Biochemist: The target is a cytochrome b5 heme-binding domain-containing protein from flowering plants (Mesangiospermae), and the chain shown may be only one domain of it. The binder is a nanobody, and numbering runs sequentially along each chain.
Target sequence: MELKLTPQQLLVYNGSDRSKPLYVALKGCIYDVTKSVLLYGLGGSYNMFAGKDASRALAKMSKNVSDITSSLVGLSKKEISVLNDWEKKFQAKYPIVGRVV
Starting nanobody: EVQLAESGGGLVEPGGSLRLSCAASGRISSFNLMGWGRQAPGKQRELVATINSKGKLTYVDSVKGRFTISRDNAKNTVYLQMNSLKPEDTAVYYCNADVSSFANPDGESWGQGTQVTVSS

A model of the two together, with the target as the first chain:
Amino acid sequence: MELKLTPQQLLVYNGSDRSKPLYVALKGCIYDVTKSVLLYGLGGSYNMFAGKDASRALAKMSKNVSDITSSLVGLSKKEISVLNDWEKKFQAKYPIVGRVV
Amino acid sequence: EVQLAESGGGLVEPGGSLRLSCAASGRISSFNLMGWGRQAPGKQRELVATINSKGKLTYVDSVKGRFTISRDNAKNTVYLQMNSLKPEDTAVYYCNADVSSFANPDGESWGQGTQVTVSS
């Protein structure tokens, strides 16, 4: 059974509530990244992506808040290739738990 | 892979102090993040304190004002000074490090852990 979360609902999984898992969305799919708490948890190097769609940011290799969005508008062929590589890494490491709606 | 070795745990009375040390196999000045996590019996592991490459410190609220993280880049060592210890601080404490990059996102490491027990 697949979860369907709005962006607002997805924010709940950003590590602020320790009883909840950590989620990151990529290309509309929601991944459970809880096993990587050092990276995505509170105080972690990638916490800015927790509870959010990180597609554009990962495509651009960026931690800028303005890039933390699902929009792929204007991305180059190289940036899309980078995003696809990230997708493969996420699919290999983390379970998919749903989609962003 | 970064190897991490914790020391300094032990049994202490409430109100007491301990200093944890974590020696790293790599040059810690180049790490994205180092820090300490802990896991109490029956609970999930939580981050307690971190220090990033720029020296920014982060603490979980329950330890603010009592715990201090620091590092010695020359010795490749990170410390956690724990003061005013409480029974709820009882846990296995793990050193952690993040050397991830966008090219290699799996660069997080955890040590084997050191037990801290706070009881009267």
What does the target site look like, and how does this nanobody sit on it?

Structural biologist: The site mixes greasy and basic surface. Target residues V37, L38, L39, Y40, F49, L58, W86 and F90 supply the hydrophobic part, while R18, K35, K63, K89 and K93 bring positive charge. In the starting model, binder E46 forms a salt bridge with target R18, and binder D106 forms one with target K93. Binder D98 hydrogen-bonds to target S45, binder E108 does the same with target S36, and binder F102 lies among target L58, M61, K63 and W86. Structures and binding outcomes here are all computed, not measured: plausible, but still predictions.

Biochemist: Take a mutant with three CDR3 mutations: A to F at position 97, D to G at position 106 and E to P at position 108. How does it compare with the parent sequence, which here is the starting one?

Structural biologist: It underperforms in silico, so the parent sequence stays. Originally A97 only grazes target L38, D106 pairs with target K93, and E108 bonds to target S36 while covering L38 and L39. The model doesn't place the three new residues reliably, so their contacts can't be read. Removing two acids from a partly basic site probably hurts, but the mutations arrive together and none can be blamed alone.

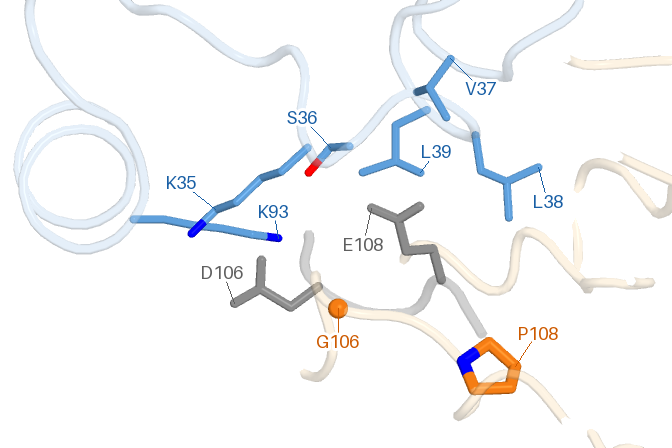
E to P at position 108 and D to G at position 106, with the variant laid onto the earlier design's pose: old side chains gray, new ones orange, and target residues K35, S36, V37, L38, L39 and K93 blue. Throughout, dashed lines are the polar contacts of just the one model drawn; the text goes by what most predictions agree on, which may be fewer bonds.

Biochemist: Next, T to I at position 50 in CDR2, together with G to R at position 107 in CDR3?

Structural biologist: The modelled interface improves, and both mutations are carried into the new parent sequence. T50 hardly meets target G43, whereas I50 rests firmly against it. G107 has no lasting contact, and R107 adds only a light touch on target L39. Nearby, binder D106 gains a hydrogen bond to target Y40, a backbone one to target Y46, and contact with target W86, while F102 lets go of target K63 and W86. The greasier side chain at 50 may help, but the two mutations can't be separated.

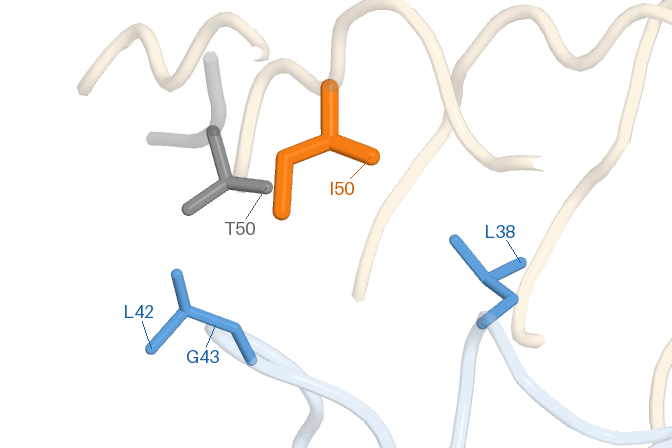
T to I at position 50, shown with target residues L38, L42 and G43.

Biochemist: What about D to G at position 106, as a single mutation?

Structural biologist: The modelled interface deteriorates sharply, and the mutation is dropped. In the parent sequence, D106 has a salt bridge with target K93, hydrogen bonds to target Y40 and Y94, and contact with target W86. G106 has no dependable position in the model. The likely reason is simple: glycine has no side chain, so nothing is left to answer the lysine's charge.

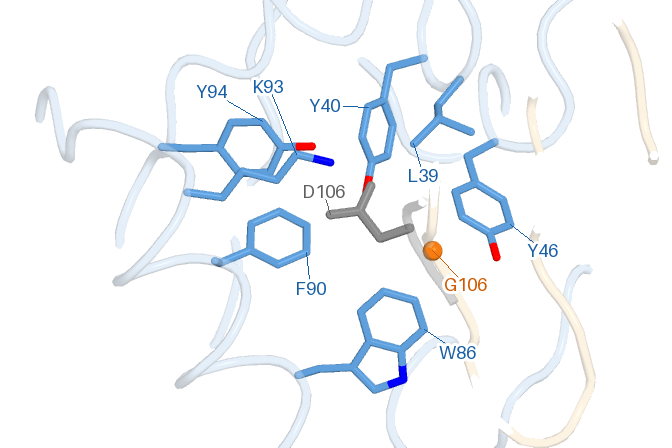
D to G at position 106, shown with target residues L39, Y40, Y46, W86, F90, K93 and Y94.

Biochemist: And P to F at position 105, its CDR3 neighbor?

Structural biologist: This mutant underperforms the parent sequence in silico, so P105 remains. The proline lies against target W86 and K89. The phenylalanine keeps W86 but exchanges K89 for target Y46. Meanwhile binder D106 picks up target L39 and loses its backbone hydrogen bond to Y46. Contacts are traded rather than simply lost, so they don't fully account for the drop.

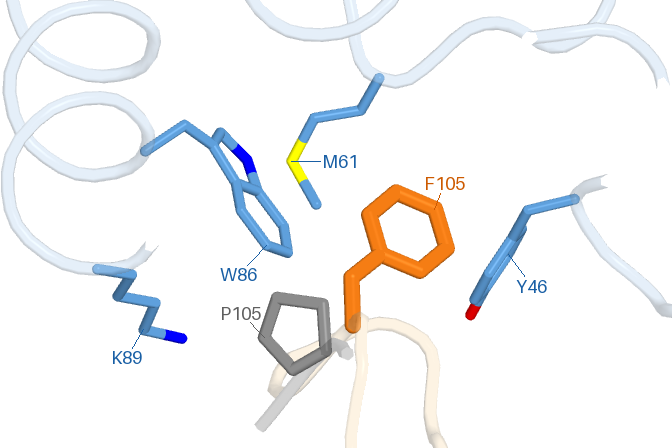
P to F at position 105, shown with target residues Y46, M61, W86 and K89.

Biochemist: Earlier in CDR3 sits D98. What does D to G at position 98 do?

Structural biologist: It causes a large predicted loss, and the parent sequence is unchanged. D98 touches target L39 and hydrogen-bonds to target S45. The model can't settle on a position for G98. Glycine probably fails here because it offers no side chain to meet either residue.

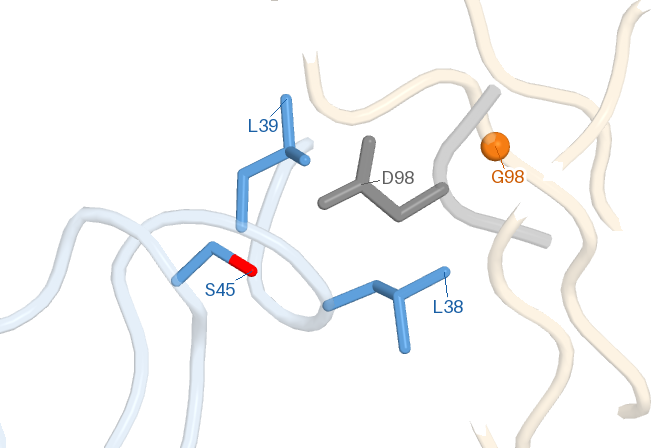
D to G at position 98, shown with target residues L38, L39 and S45.

Biochemist: Consider a mutant pairing T to H at position 58 in CDR2 with P to F at position 105.

Structural biologist: That pair underperforms in silico and isn't kept. T58 has no steady target contact in this parent sequence, while P105 sits on target W86 and K89. Neither replacement is placed with any certainty. Since P to F at position 105 also loses ground by itself, it may explain part of the result; what H58 contributes can't be isolated.

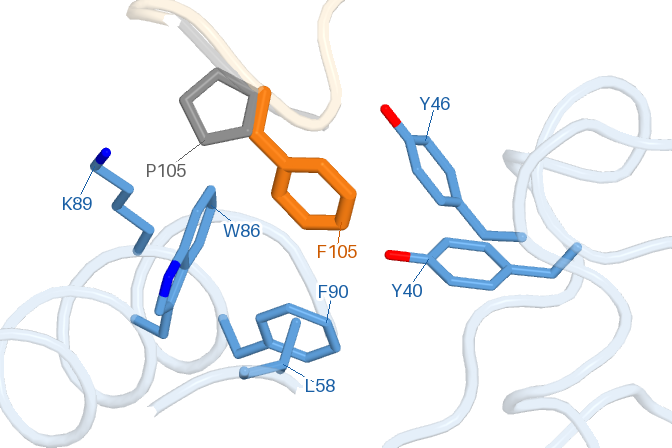
P to F at position 105, shown with target residues Y40, Y46, L58, W86, K89 and F90.

Biochemist: Now F to V at position 102, in the middle of CDR3?

Structural biologist: The mutant outperforms its parent in silico, so V102 is carried forward. In the parent sequence, F102 lies against target M61; V102 merely brushes it. The one gain elsewhere is binder D106 settling against target Y46. A smaller side chain is evidently tolerated in the model, but these contacts offer little explanation for an improvement.

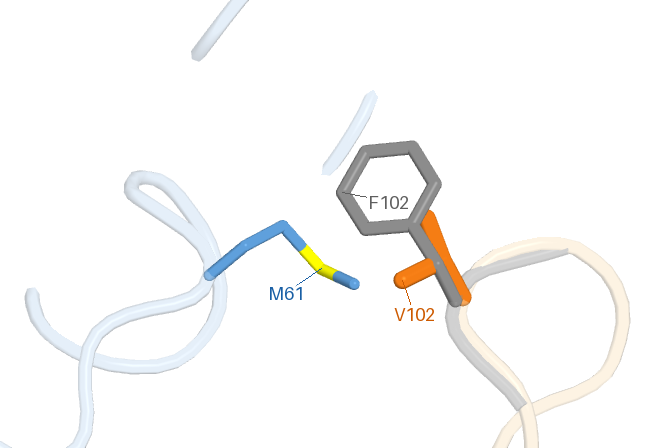
F to V at position 102, shown with target residue M61.

Biochemist: Then three together: K to R at position 54 in CDR2, and in CDR3 V to L at position 102 and P to F at position 105.

Structural biologist: The modelled interface becomes much worse, and all three mutations are discarded. Position 54 has no steady contact before or after, and L102 grazes target M61 just as V102 does. F105 changes most. It leaves target K89, including the backbone hydrogen bond that P105 makes there, and spreads over target Y46, L58, M61 and W86. Binder D106 loses both its backbone hydrogen bond to Y46 and its contact with that residue. Added hydrophobic contact doesn't rescue this mutant, and the contacts don't show clearly why.

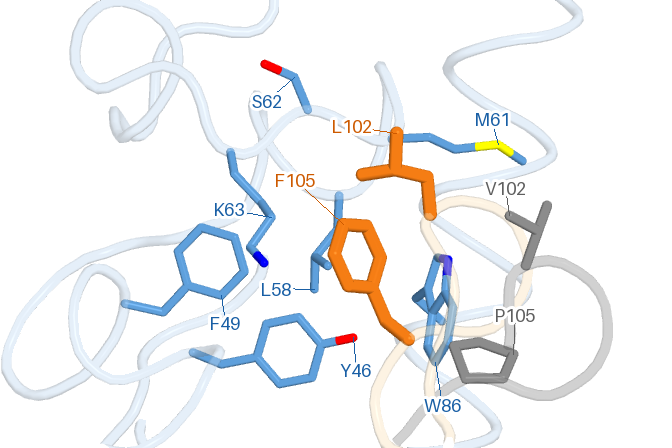
P to F at position 105 and V to L at position 102, shown with target residues Y46, F49, L58, M61, S62, K63 and W86.

Biochemist: What if V to L at position 102 and P to F at position 105 are combined with D to S at position 98?

Structural biologist: This combination outperforms the parent sequence in silico, and all three mutations are carried forward. L102 now nestles among target Y46, F49, M61, S62, K63 and W86, with a backbone hydrogen bond to Y46. F105 meets target D85, W86 and K89. S98 keeps the contact with target L39 but gives up the hydrogen bond to S45. There are other costs too: binder L33 leaves target L38, and L47 leaves target V37. Leucine, being hydrophobic, plausibly suits a pocket lined by F49, M61 and W86, though the credit belongs to the set.

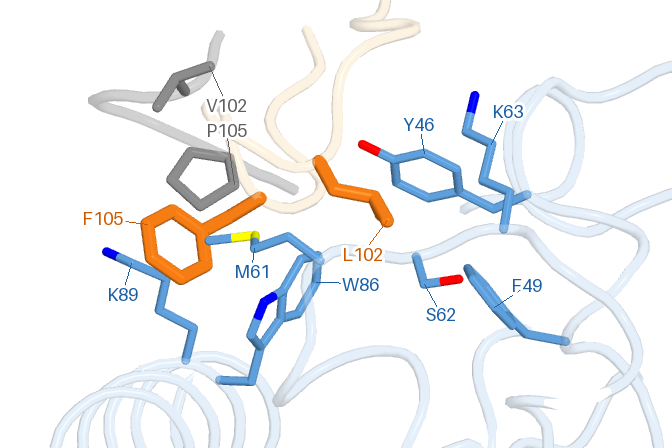
V to L at position 102 and P to F at position 105, with the old binder laid onto the new pose, shown with target residues Y46, F49, M61, S62, K63, W86 and K89.

Biochemist: Three more in CDR3: V to A at position 99, S to R at position 101 and A to G at position 103?

Structural biologist: The modelled interface deteriorates, so the parent sequence stands. V99 lies against target Y46; A99 loses that contact and makes a backbone hydrogen bond to target S45 instead. R101 retains the backbone hydrogen bond to Y46 that S101 makes, and position 103 only skims target M61 either way. Binder L102 also loses its backbone hydrogen bond to Y46. Less hydrophobic cover from the smaller alanine may contribute, but the three mutations aren't tested apart.

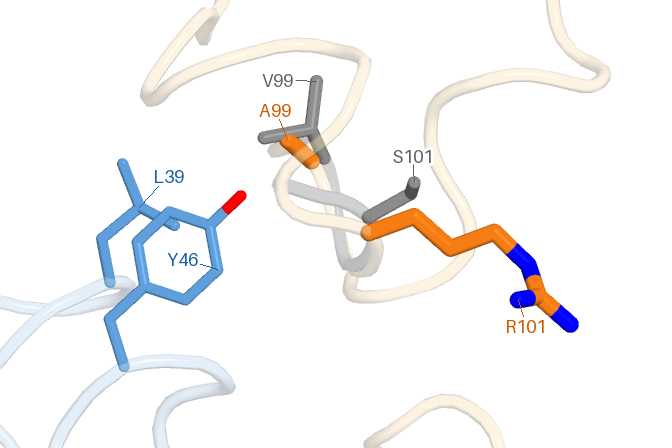
V to A at position 99 and S to R at position 101, shown with target residues L39 and Y46.

Biochemist: Position 98 is now serine. How about S to V there?

Structural biologist: It underperforms by a wide margin in silico, and S98 is retained. The serine rests against target L39, while V98 can't be located with confidence, so no replacement contact can be described. Valine is close to serine in size but lacks its hydroxyl, which suggests that polarity matters at this spot.

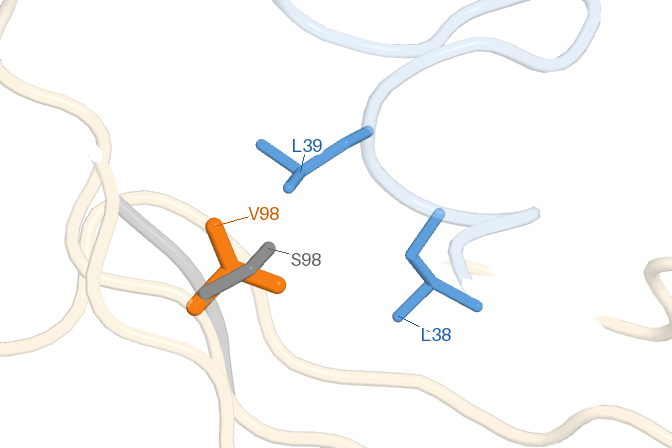
S to V at position 98, shown with target residues L38 and L39.

Biochemist: R to I at position 107, near the end of CDR3?

Structural biologist: Predicted binding falls steeply, so R107 stays. That is more than the contacts would suggest: the arginine only skims target L39, and the isoleucine's position is too uncertain to interpret. The model favors arginine over isoleucine here without showing why.

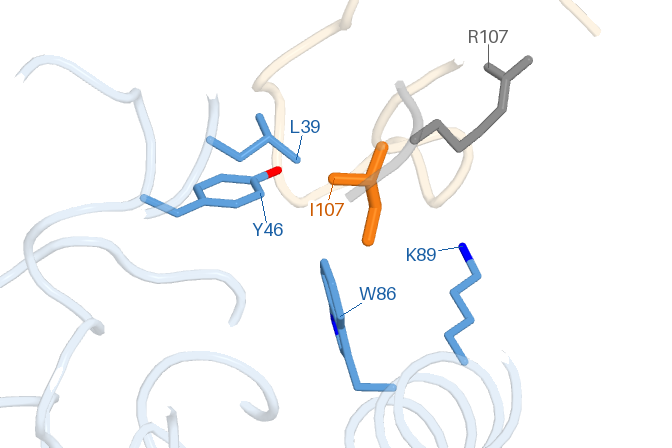
R to I at position 107, shown with target residues L39, Y46, W86 and K89.

Biochemist: In this parent sequence, what does D to G at position 106 do?

Structural biologist: The mutant underperforms, though the fall isn't among the largest, and D106 is kept. Here D106 bonds to target Y40 and Y94 and forms the salt bridge with target K93. G106 retains only backbone hydrogen bonds, to K93 and target Y46. Binder L102 and F105 reach target L58 and M61 respectively, but both lose their backbone hydrogen bonds to Y46. The missing negative charge is the likeliest cost.

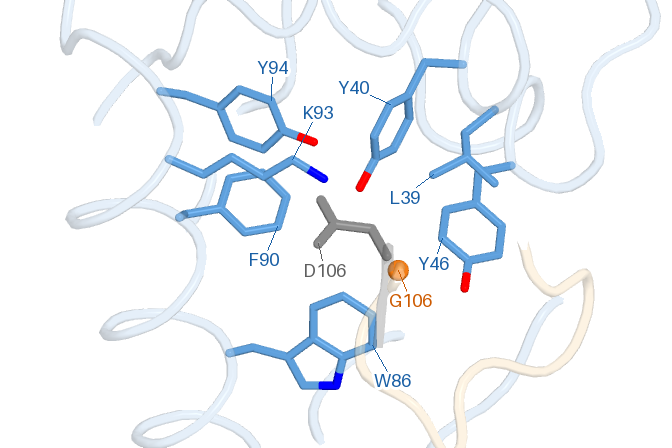
D to G at position 106, shown with target residues L39, Y40, Y46, W86, F90, K93 and Y94.

Biochemist: Next is a mutant with G to Y at position 35 in CDR1, plus S to G at position 100 and L to Y at position 102 in CDR3.

Structural biologist: The modelled interface deteriorates badly, and nothing is carried forward. G35 sits lightly by target L38, S100 makes a backbone hydrogen bond to target K63, and L102 fills the pocket around target F49, M61 and W86. None of the three replacements has a trustworthy position. Tyrosine is bulkier and more polar than leucine, which may suit that pocket poorly, but the bundle hides each mutation's share.

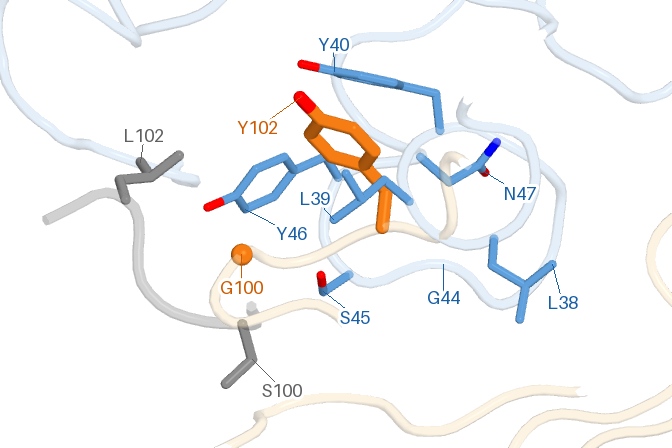
L to Y at position 102 and S to G at position 100, with the variant laid onto the earlier design's pose, shown with target residues L38, L39, Y40, G44, S45, Y46 and N47.

Biochemist: And L to F at position 102 with F to G at position 105 and D to G at position 106?

Structural biologist: This one falls far behind the parent sequence in silico and is rejected. It gives up L102 in its pocket, F105 against target D85, W86 and K89, and D106 with its salt bridge to target K93. The new residues can't be placed reliably. Because D to G at position 106 costs less by itself, the other two mutations probably add to the damage, in shares that can't be told apart.

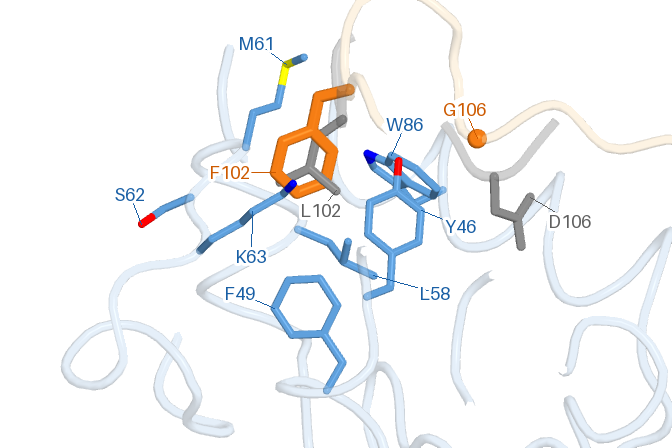
L to F at position 102 and D to G at position 106, shown with target residues Y46, F49, L58, M61, S62, K63 and W86.

Biochemist: Suppose position 106 gets a hydrophobic side chain instead: D to L?

Structural biologist: The modelled interface suffers a large loss, and D106 remains. L106 still touches target W86 and keeps the backbone hydrogen bond to target K93. Gone are the salt bridge to K93 and the hydrogen bonds to target Y40 and Y94. Binder F105 also loses its backbone hydrogen bond to target Y46. Leucine has size but no charge or hydrogen-bonding group, so it probably can't do the aspartate's job.

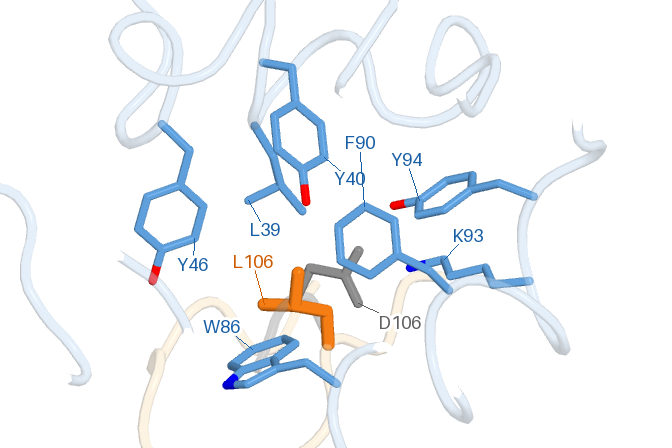
D to L at position 106, shown with target residues L39, Y40, Y46, W86, F90, K93 and Y94.

Biochemist: What of G to F at position 35 with D to P at position 106?

Structural biologist: In silico the pair does far worse than the parent sequence, and neither mutation is kept. G35 makes only slight contact with target L38, whereas D106 holds target Y40, K93 and Y94. Neither F35 nor P106 has a clear position. Proline, too, lacks the acid that pairs with K93, a likely part of the problem, though F35 may share the blame.

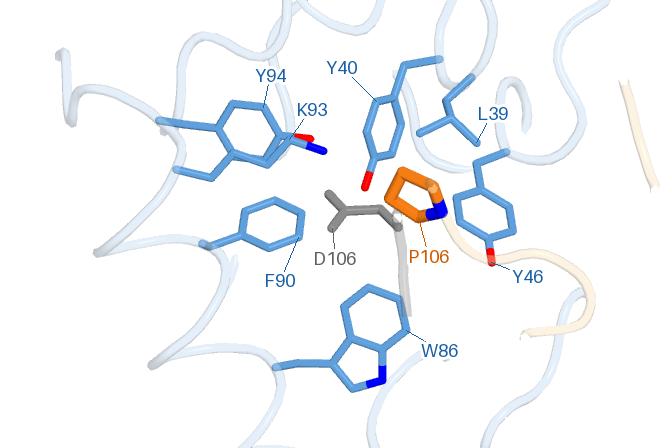
D to P at position 106, with the variant laid onto the earlier design's pose, shown with target residues L39, Y40, Y46, W86, F90, K93 and Y94.

Biochemist: Turn to CDR1: L to N at position 33?

Structural biologist: The modelled interface improves, and N33 joins the parent sequence. L33 only brushes target L38 and S45, while N33 hydrogen-bonds to S45. A polar side chain probably suits the serine better than a greasy one does, and as a single mutation it takes the credit alone.

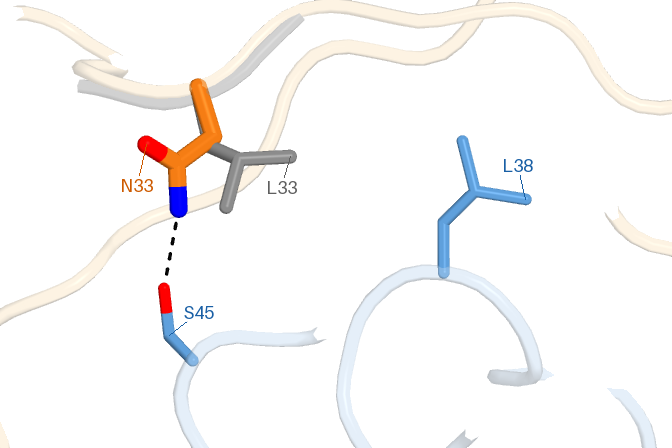
L to N at position 33, shown with target residues L38 and S45.

Biochemist: So which sequence comes out best overall?

Structural biologist: The one ending with N33. It also carries I50, S98, L102, F105 and R107, and it is predicted to outperform the starting nanobody by a large margin.
Final nanobody: EVQLAESGGGLVEPGGSLRLSCAASGRISSFNNMGWGRQAPGKQRELVAIINSKGKLTYVDSVKGRFTISRDNAKNTVYLQMNSLKPEDTAVYYCNASVSSLANFDRESWGQGTQVTVSS

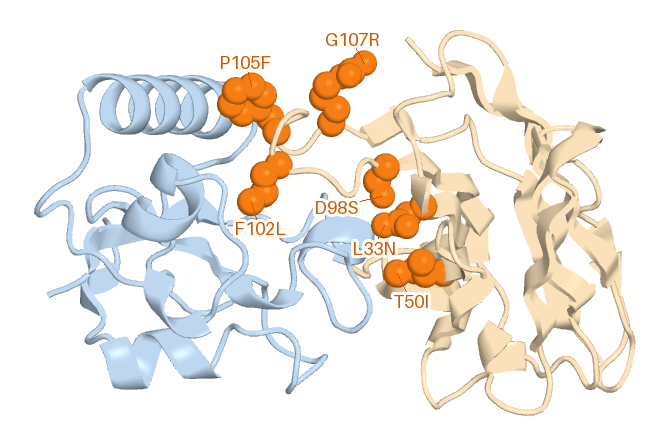
The whole final complex, with the target pale blue, the binder pale orange, and the side chains that differ from the start as orange spheres.

Biochemist: What, then, does this target want from a binder?

Structural biologist: Above all, the predictions favor an acid at position 106, facing target K93, Y40 and Y94. Glycine and leucine each lose ground there, and proline fails in a pair. E108, beside target S36 and K93, looks worth keeping, though its only replacement came within a triple mutant.

Position 102 favors a mid-sized aliphatic side chain for the pocket around target F49, M61 and W86. Valine beats phenylalanine on its own; leucine succeeds only alongside S98 and F105, and aromatic replacements for it appear only in failing bundles. F105 depends on context: it covers target W86 and K89 in the winning set, but loses when introduced alone into an earlier parent sequence.

Near target L39 and S45, small polar S98 is favored over valine, and glycine fails in place of the original aspartate. N33 suits S45. I50, against target L38 and G43, looks useful, but its gain is shared with R107, which is itself strongly preferred to isoleucine for reasons the contacts don't reveal.

What to avoid, then, is removing the charge at 106, putting a greasy side chain at 98, and, more tentatively, placing a bulky aromatic at 35, which has been tried only in mixed company.